# Antibody replacements against a bacterial tautomerase-like protein

The target was a bacterial 4-oxalocrotonate tautomerase-like domain-containing protein: MPLMYVNYPEDTFTQEAIDKLAMQLTNFGEDAEKIPKTPYLFSTTWVYFRPYPKELVFHGGKSGGRNVISLEVNVFEGGLDYAAKKEFYKKATDAIAEATGMPKDKRRPVYILFRDVPDINWGFFGNIIAINDLLVASEDEEPI

The starting binder was an antibody Fv: VH: QVQLQESGPGLVKPSETLSLTCTVSGFSITSAVLHWVRQAPGKGLEWLGVIASLEKTSYNTPFTSRLTISVDTSKNQFSLKLSSVTAADTAVYYCARSRFTYFDHWGQGTLVTVSS VL: EIVLTQSPDFQSVTPKEKVTITCRASQSVDSFLHWYQQKPDQSPKLLIKHASELASGIPSRFSGSGSGTDFTLTINSLEAEDAATYYCQQWYKLPVTFGQGTKLEIK

Co-folded model of the target and the binder:
């Protein structure tokens, strides 16, 4: 059930690359949370692609960055351990870099930030929700 | 600290309703997913059912017509009612909390004997 | 319903030996298989979660492996206190199911 935002300079990705990357990030997030990939649970992982005008993307205080991408990942607190996060960082960085067409021998300037969100800070369908409520619902709920 | 404690009558007559309560502390029952599991003497563990924080329930197939699990948030309790009991329902009854897909805390268990 | 079949049902073991218990699922449960220890007159205690992750406070002599349908619990150097019944459990799909149990006794 991760909620993700990909922040990037406009024109970094083709639509085909976005479609592939969104599916990859969904799978990586679900794998990291160690929840079954039922159709319902799969549909609870959301990925937003947020393009920025290139002149509004800065690194080192200079605008016009094309190589800097950040991924924000909101997860239930206590769901991911050190090993799960480490594996996610590698897989997601590799997938993002491939999607941009970055040369394989270059550094991959991708920030990935987890936010471990306590259960009571999750609102879903107007209610406070815990990860296990989604597990019980997954047996008979329609995908979102 | 997380605690779960079963309570209820230790003896129930055949054809009557077995009624148990689990009192919880150290966590909010409104954000928890709670289960009943039983164990007949000398036998293995048998999952009975679950209630989620939104009061959605799921019961194991053999019990769907006889089992009710409910919650009373004002008392930090959840309950089991099993109707039309027989000697086959004699068991130690556990309440348990799940985390993800595993049980992280169990009550001490309470023996319920079904006998004339 | 996903059936979990443990092997063996019973094993008498000598201290310091390596013990292996298996659990076979009737269909894939990915890594959503967990192991519990139950000593006489006690509640079950979580040992291994997600097939291979040691639960908090569990000695490192316990380990788990497997994915899909075939899973193994290993005790690398058995201690007398490990005499208990061991259960595997899945919640890949409801209903939650347990293996029939494996009882270990000390010779």
């Amino acid at each position: 059930m991760p909620l993700m935002y990909v922040n990037y300079p406009e024109d970094t990705f083709t639509q085909e690359a976005i479609d592939k990357l969104a599916m990859q990030l969904t799978n990586f997030g679900e794998d990291a949370e160690k929840i079954p990939k039922t159709p319902y649970l799969f549909s609870t992982t959301w990925v937003y692609f947020r393009p920025y005008p290139k002149e509004l993307v800065f690194h080192g205080g200079k605008s016009g960055g094309r190589n800097v991408i950040s991924l924000e990942v909101n997860v239930f607190e206590g769901g991911l351990d050190y090993a799960a996060k480490k594996e996610f960082y590698k897989k997601a960085t590799d997938a993002i870099a491939e999607a941009t067409g970055m040369p394989k021998d270059k550094r991959r300037p991708v920030y990935i930030l987890f936010r471990d969100v306590p259960d009571i800070n999750w609102g879903f369908f107007g209610n406070i929700i815990a990860i296990n409520d989604l597990l019980v619902a997954s047996e008979d709920e329609e995908p979102i | 600290q997380v605690q779960l404690q079963e309570s209820g009558p230790g003896l129930v007559k055949p054809s009557e309703t077995l009624s148990l309560t689990c009192t919880v502390s150290g966590f909010s029952i409104t954000s928890a997913v709670l289960h009943w599991v039983r164990q007949a003497p000398g036998k293995g563990l048998e999952w009975l059912g679950v209630i989620a924080s939104l009061e959605k329930t799921s019961y194991n197939t053999p019990f769907t017509s006889r089992l009710t699990i409910s919650v009373d948030t004002s008392k930090n309790q959840f309950s089991l009612k099993l109707s039309s009991v027989t000697a086959a329902d004699t068991a130690v009854y556990y309440c348990a909390r799940s985390r993800f897909t595993y049980f992280d805390h169990w009550g001490q268990g309470t023996l319920v004997t079904v006998s004339s | 319903e996903i059936v979990l079949t443990q092997s063996p049902d019973f094993q008498s073991v000598t201290p310091k030996e390596k013990v292996t218990i298996t659990c076979r699922a009737s269909q894939s449960v990915d890594s959503f298989l967990h192991w519990y220890q139950q000593k006489p007159d006690q509640s079950p205690k979580l040992l291994i979660k997600h097939a291979s992750e040691l639960a908090s406070g569990i000695p490192s002599r316990f380990s788990g492996s497997g994915s899909g349908t075939d899973f193994t619990l290993t005790i690398n150097s058995l201690e007398a206190e490990d005499a208990a019944t061991y259960y595997c459990q899945q919640w890949y799909k409801l209903p939650v199911t347990f293996g029939q149990g494996t009882k270990l006794e000390i010779k």

Binder residues are labelled HC (heavy chain) or LC (light chain) and numbered sequentially along each chain; unlabelled residues are the target's. The site centred on Glu33 to Thr38, Gly78 and Gly79, and the loops and helix between Asn127 and Glu141. All structures were predicted, and every outcome came from comparing computed interfaces rather than from measurement.

## HC Lys56Phe and LC Phe32Tyr

HC Lys56 lay against Val136 and Ala137 and formed a salt bridge with Asp140, while LC Phe32 covered Lys34, Ile35 and Pro36. Given both replacements, the candidate was expected to bind far less well than the starting design, which remained the current lead. No reliable binding arrangement emerged, so neither replacement could be singled out.

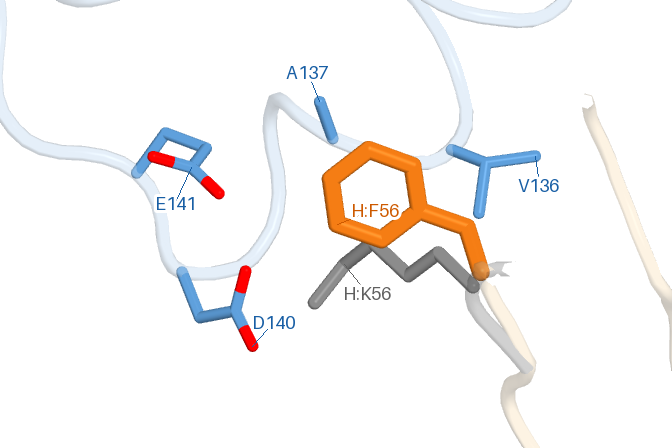
HC Lys56Phe is overlaid on the earlier pose, with the old side chain gray, the new one orange, and target Val136, Ala137, Asp140 and Glu141 blue. These views use one predicted model apiece and draw its polar contacts as dashes; some don't hold up in repeat predictions, and the text doesn't count them.

## HC Thr101Ser

HC Thr101, in CDR-H3, rested against Pro36 and Leu135. For predicted binding, serine was severely detrimental. The antibody could not be placed with confidence, but serine keeps the hydroxyl and lacks the methyl group, suggesting that nonpolar packing mattered here.

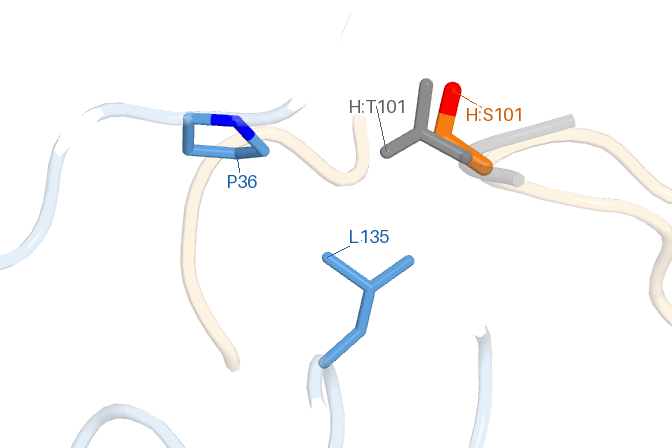
HC Thr101Ser is shown with target Pro36 and Leu135.

## HC Ala52Leu

HC Ala52, in CDR-H2, touched Asp133 and Val136. Carrying leucine, the binder formed a much weaker modelled interaction than the current lead. Its placement was uncertain; a bulky, nonpolar side chain may have fitted poorly beside the aspartate.

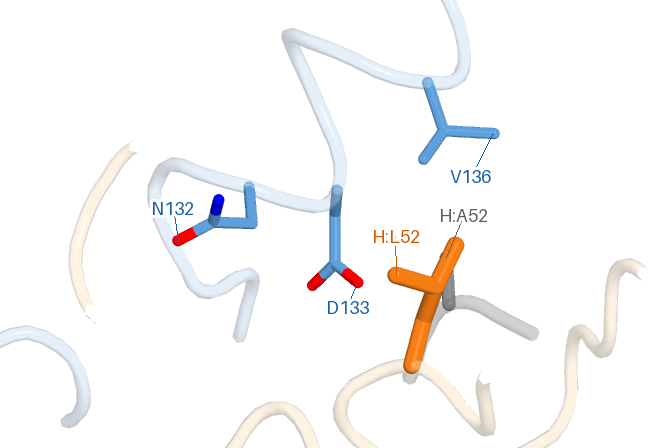
HC Ala52Leu is shown with target Asn132, Asp133 and Val136.

## LC Lys93Asn

LC Lys93, in CDR-L3, only grazed Glu139. Asparagine was predicted to leave binding about unchanged and was not retained. It brushed Thr38 and Glu139, so both side chains probably contributed little in this setting.

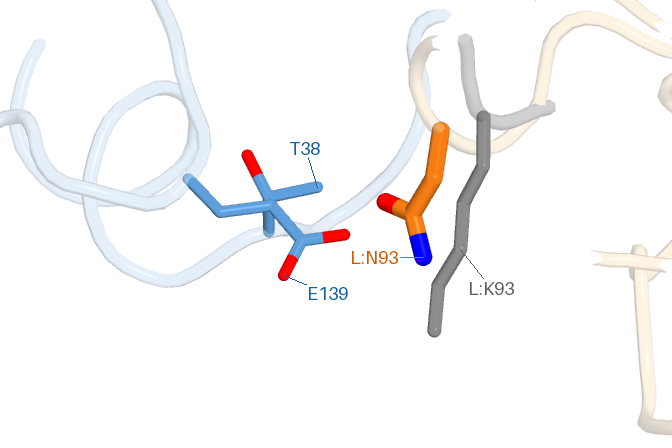
LC Lys93Asn is shown with target Thr38 and Glu139.

## HC Ala52Asn and HC Phe100Tyr

HC Ala52 met Asp133 and Val136. HC Phe100 lay against Gly78, Gly79 and Ile131, its backbone hydrogen-bonded to Asn132. With both replacements, the candidate was improved in predicted binding and became the current lead.

HC Asn52 kept alanine's contacts and added a hydrogen bond to the Asp133 backbone, which the similarly sized leucine side chain could not offer. HC Tyr100 retained the Asn132 bond and bonded to the Gly79 backbone, while HC Leu54 gained contact with Ile129. Either new polar group could have supplied the benefit.

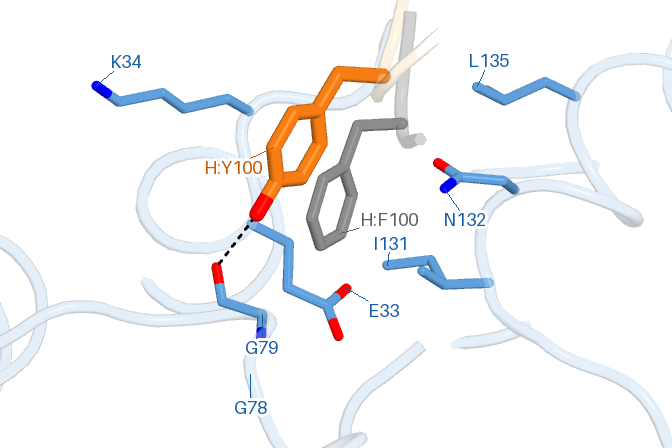
HC Phe100Tyr is shown with target residues including Gly78, Gly79, Ile131 and Asn132.

## HC Arg99Tyr

HC Arg99 had paired with Asp119 in the starting design, but in the current lead it merely brushed Asn132. Given tyrosine, the candidate was expected to surpass that lead in binding, and it took its place.

HC Tyr99 hydrogen-bonded to the Gly78 backbone. HC Tyr100 also gained packing against Ile35 and Ile131, and LC Lys93 a salt bridge with Glu139. Glycine leaves its backbone accessible, and an anchor there may have steadied CDR-H3.

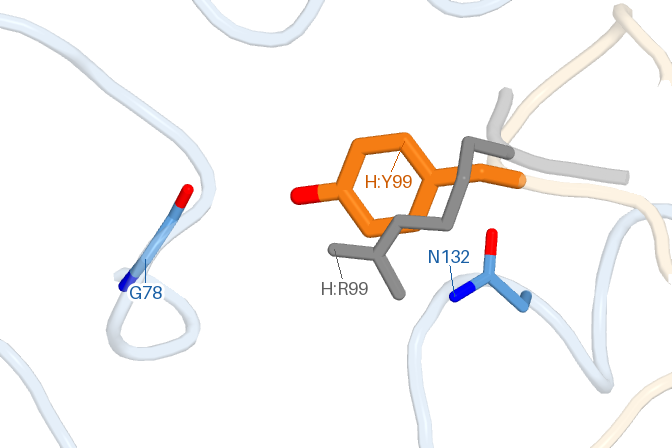
HC Arg99Tyr is shown with target Gly78 and Asn132.

## HC Glu55Gly

HC Glu55, in CDR-H2, had no persistent contact with the target. As far as computed binding went, glycine was roughly neutral, and the current lead stood. Glycine found no partner either, and the loss of a contact between LC Tyr92 and Thr38 apparently mattered little.

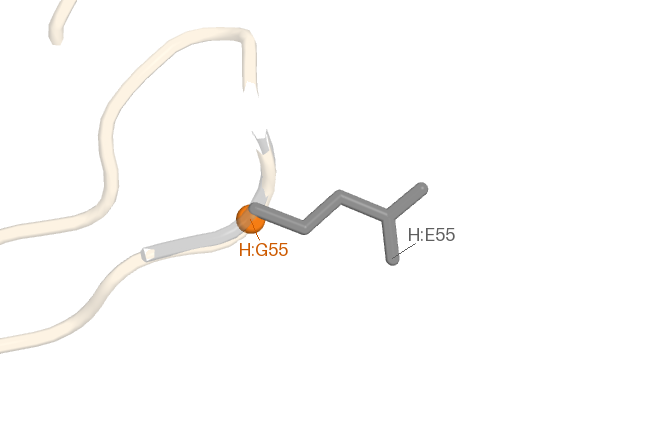
HC Glu55Gly is shown with no target residue near enough to draw.

## HC Tyr100Lys

HC Tyr100 lay against Ile35 and Ile131 and bonded to Asn132 through its own backbone. Carrying lysine, the binder formed a stronger predicted interaction and became the current lead.

HC Lys100 kept the Asn132 bond, touched Gly79, and hydrogen-bonded to the backbones of Glu33 and Gly79, although LC Tyr92 lost contact with Thr38. Lysine's flexible chain and terminal ammonium group suit backbone carbonyls, and bridging these separate target segments probably outweighed the lost ring packing.

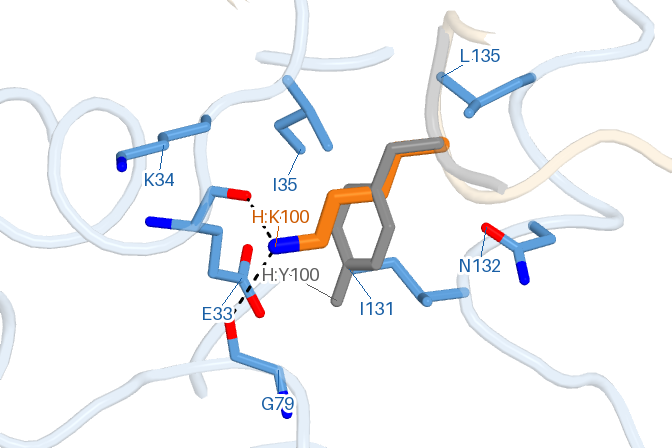
HC Tyr100Lys is shown with target residues including Glu33, Ile35, Gly79, Ile131 and Asn132.

## HC Val50Trp and LC Phe32Gln

HC Val50 touched Val136, and LC Phe32 covered Lys34 to Pro36. Against the current lead, these replacements were predicted to make a far poorer binder.

HC Trp50 still met Val136, while LC Gln32 touched Ile35 and Pro36 and bonded to the Lys34 backbone. Despite extra packing around Val136, HC Asn52 lost its hold on Asp133, and HC Ser53 lost its backbone bond to that residue. The large indole may have displaced CDR-H2, though its effect was not isolated.

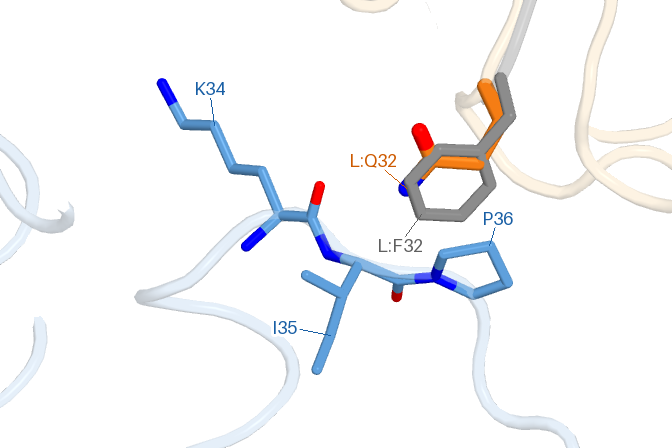
LC Phe32Gln is shown with target Lys34, Ile35 and Pro36.

## HC Tyr99Pro

HC Tyr99 bonded to the Gly78 backbone. Carrying proline, the candidate was impaired in modelled binding relative to the current lead.

HC Pro99 only skimmed Asn132. The Gly78 bond disappeared, as did those from HC Lys100 to Asn132 and HC Lys56 to the Val136 backbone. Proline cannot donate a hydrogen bond, and its rigid ring may also have reshaped the loop.

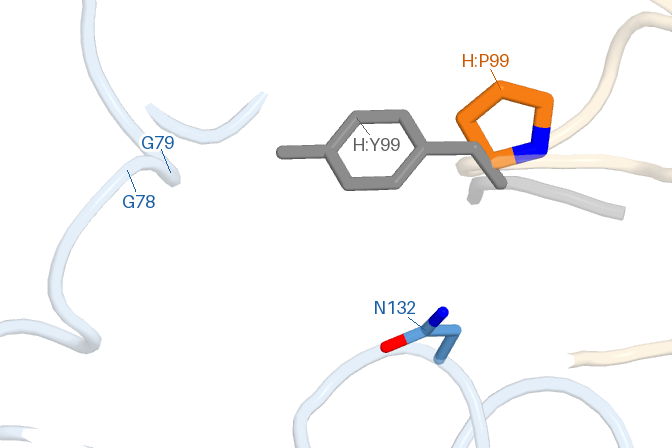
HC Tyr99Pro is shown with target Gly78, Gly79 and Asn132.

## HC Val33Ala and HC Lys100Phe

HC Val33, in CDR-H1, rested on Asn132, while HC Lys100 bridged Glu33 and Gly79. Given both replacements, the candidate was expected to fall far short of the current lead in binding. No dependable complex was obtained; reduced packing on Asn132 and loss of the ammonium group were both plausible causes.

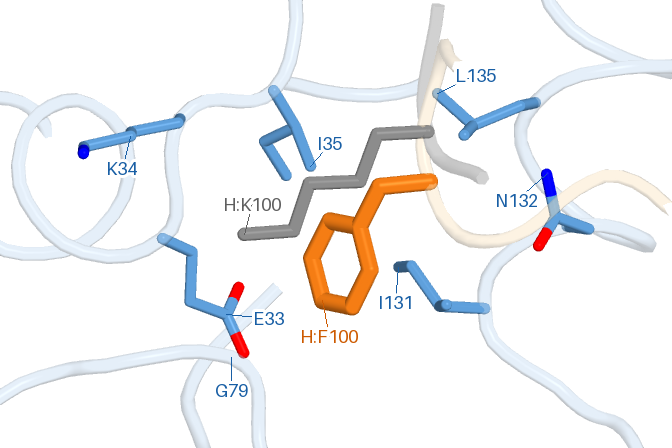
HC Lys100Phe is shown with target residues including Glu33, Gly79 and Asn132.

## HC Val33Lys and HC Tyr99Asn

HC Val33 touched Asn132, and HC Tyr99 held the Gly78 backbone. For predicted binding, replacing them was strongly detrimental.

HC Lys33 contacted Asn132 and Val136 and bonded to the Asn132 backbone. However, HC Asn99 scarcely reached Asn132, and HC Lys56 lost its grip on Val136. Asparagine was probably too short to reach Gly78, and the new lysine may have crowded the interface; their effects could not be separated.

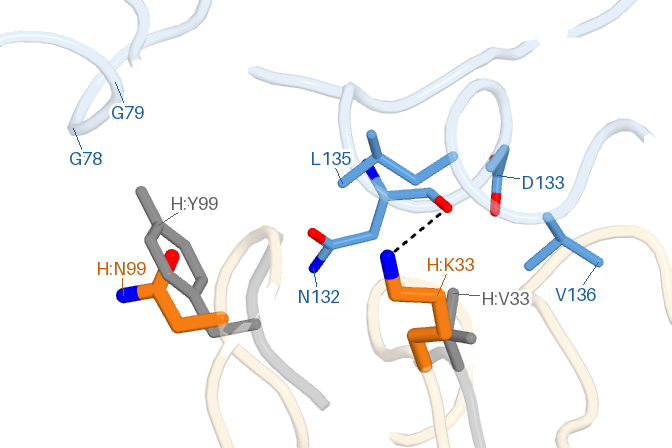
HC Val33Lys and HC Tyr99Asn are shown with target residues including Gly78, Asn132 and Val136.

## HC Lys100His and LC Tyr92Phe

HC Lys100 linked Glu33 and Gly79, and LC Tyr92 lay on Pro36. With histidine and phenylalanine, the binder formed a weaker computed interaction than the current lead.

LC Phe92 preserved the Pro36 contact, whereas HC His100 kept only its backbone bond to Asn132. The missing bridge was the likelier cause, although neither replacement was tested alone.

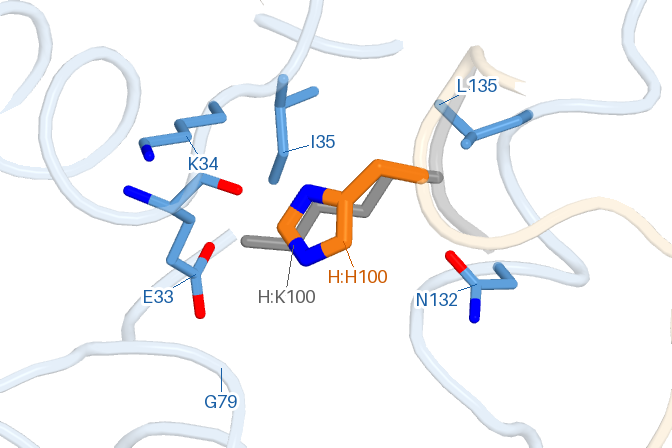
HC Lys100His is shown with target residues including Glu33, Gly79 and Asn132.

## HC Lys100Ile

HC Lys100 bonded to Glu33 and Gly79 through its side chain. Against the current lead, isoleucine was predicted to give a poorer binder.

HC Ile100 kept the backbone bond to Asn132 and settled against Ile35 and Leu135, while LC Lys93 lost packing against Glu139. Nonpolar contact apparently could not compensate for lysine's hydrogen bonds.

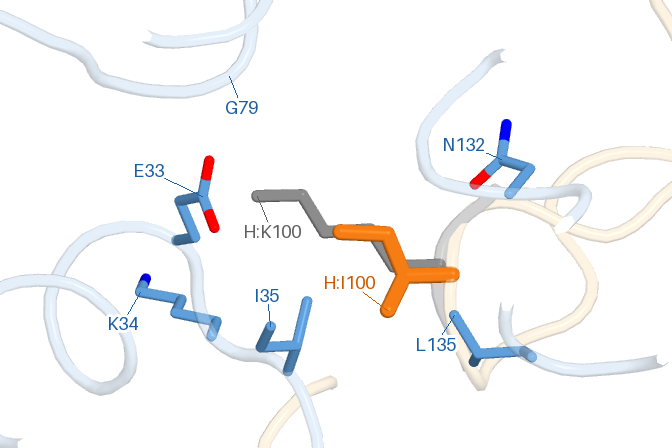
HC Lys100Ile is shown with target residues including Glu33, Ile35, Gly79 and Leu135.

## HC Ala52Asn, HC Arg99Tyr and HC Phe100Lys together

The best design carried these three replacements. It was predicted to bind far better than the start, with moderate confidence in its modelled interface.

Its sequence was: VH: QVQLQESGPGLVKPSETLSLTCTVSGFSITSAVLHWVRQAPGKGLEWLGVINSLEKTSYNTPFTSRLTISVDTSKNQFSLKLSSVTAADTAVYYCARSYKTYFDHWGQGTLVTVSS VL: EIVLTQSPDFQSVTPKEKVTITCRASQSVDSFLHWYQQKPDQSPKLLIKHASELASGIPSRFSGSGSGTDFTLTINSLEAEDAATYYCQQWYKLPVTFGQGTKLEIK

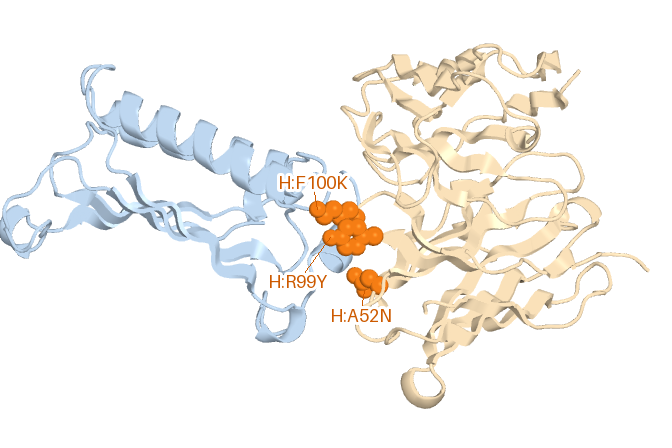
The final complex is shown with the target pale blue, the binder pale orange, and side chains differing from the start as orange spheres.

The predictions favored side chains that hydrogen-bonded to the target's backbone: HC Asn52 at Asp133, HC Tyr99 at Gly78, and HC Lys100 between Glu33 and Gly79. Around them, the favored design kept compact packing from HC Val33, HC Val50 and HC Thr101, aromatic cover from LC Phe32, LC Trp91 and LC Tyr92, and hydrogen bonds from HC Ser53 to Asp133. Salt bridges joined HC Lys56 to Glu141, LC Glu53 to Lys34, and LC Lys93 to Glu139.

The predictions disfavored HC Leu52, HC Pro99, HC Ile100 and HC Ser101 individually. Bulky aromatics at HC positions 50 and 56, and replacements of HC Val33 or LC Phe32, also warranted caution, though that evidence came only from paired changes.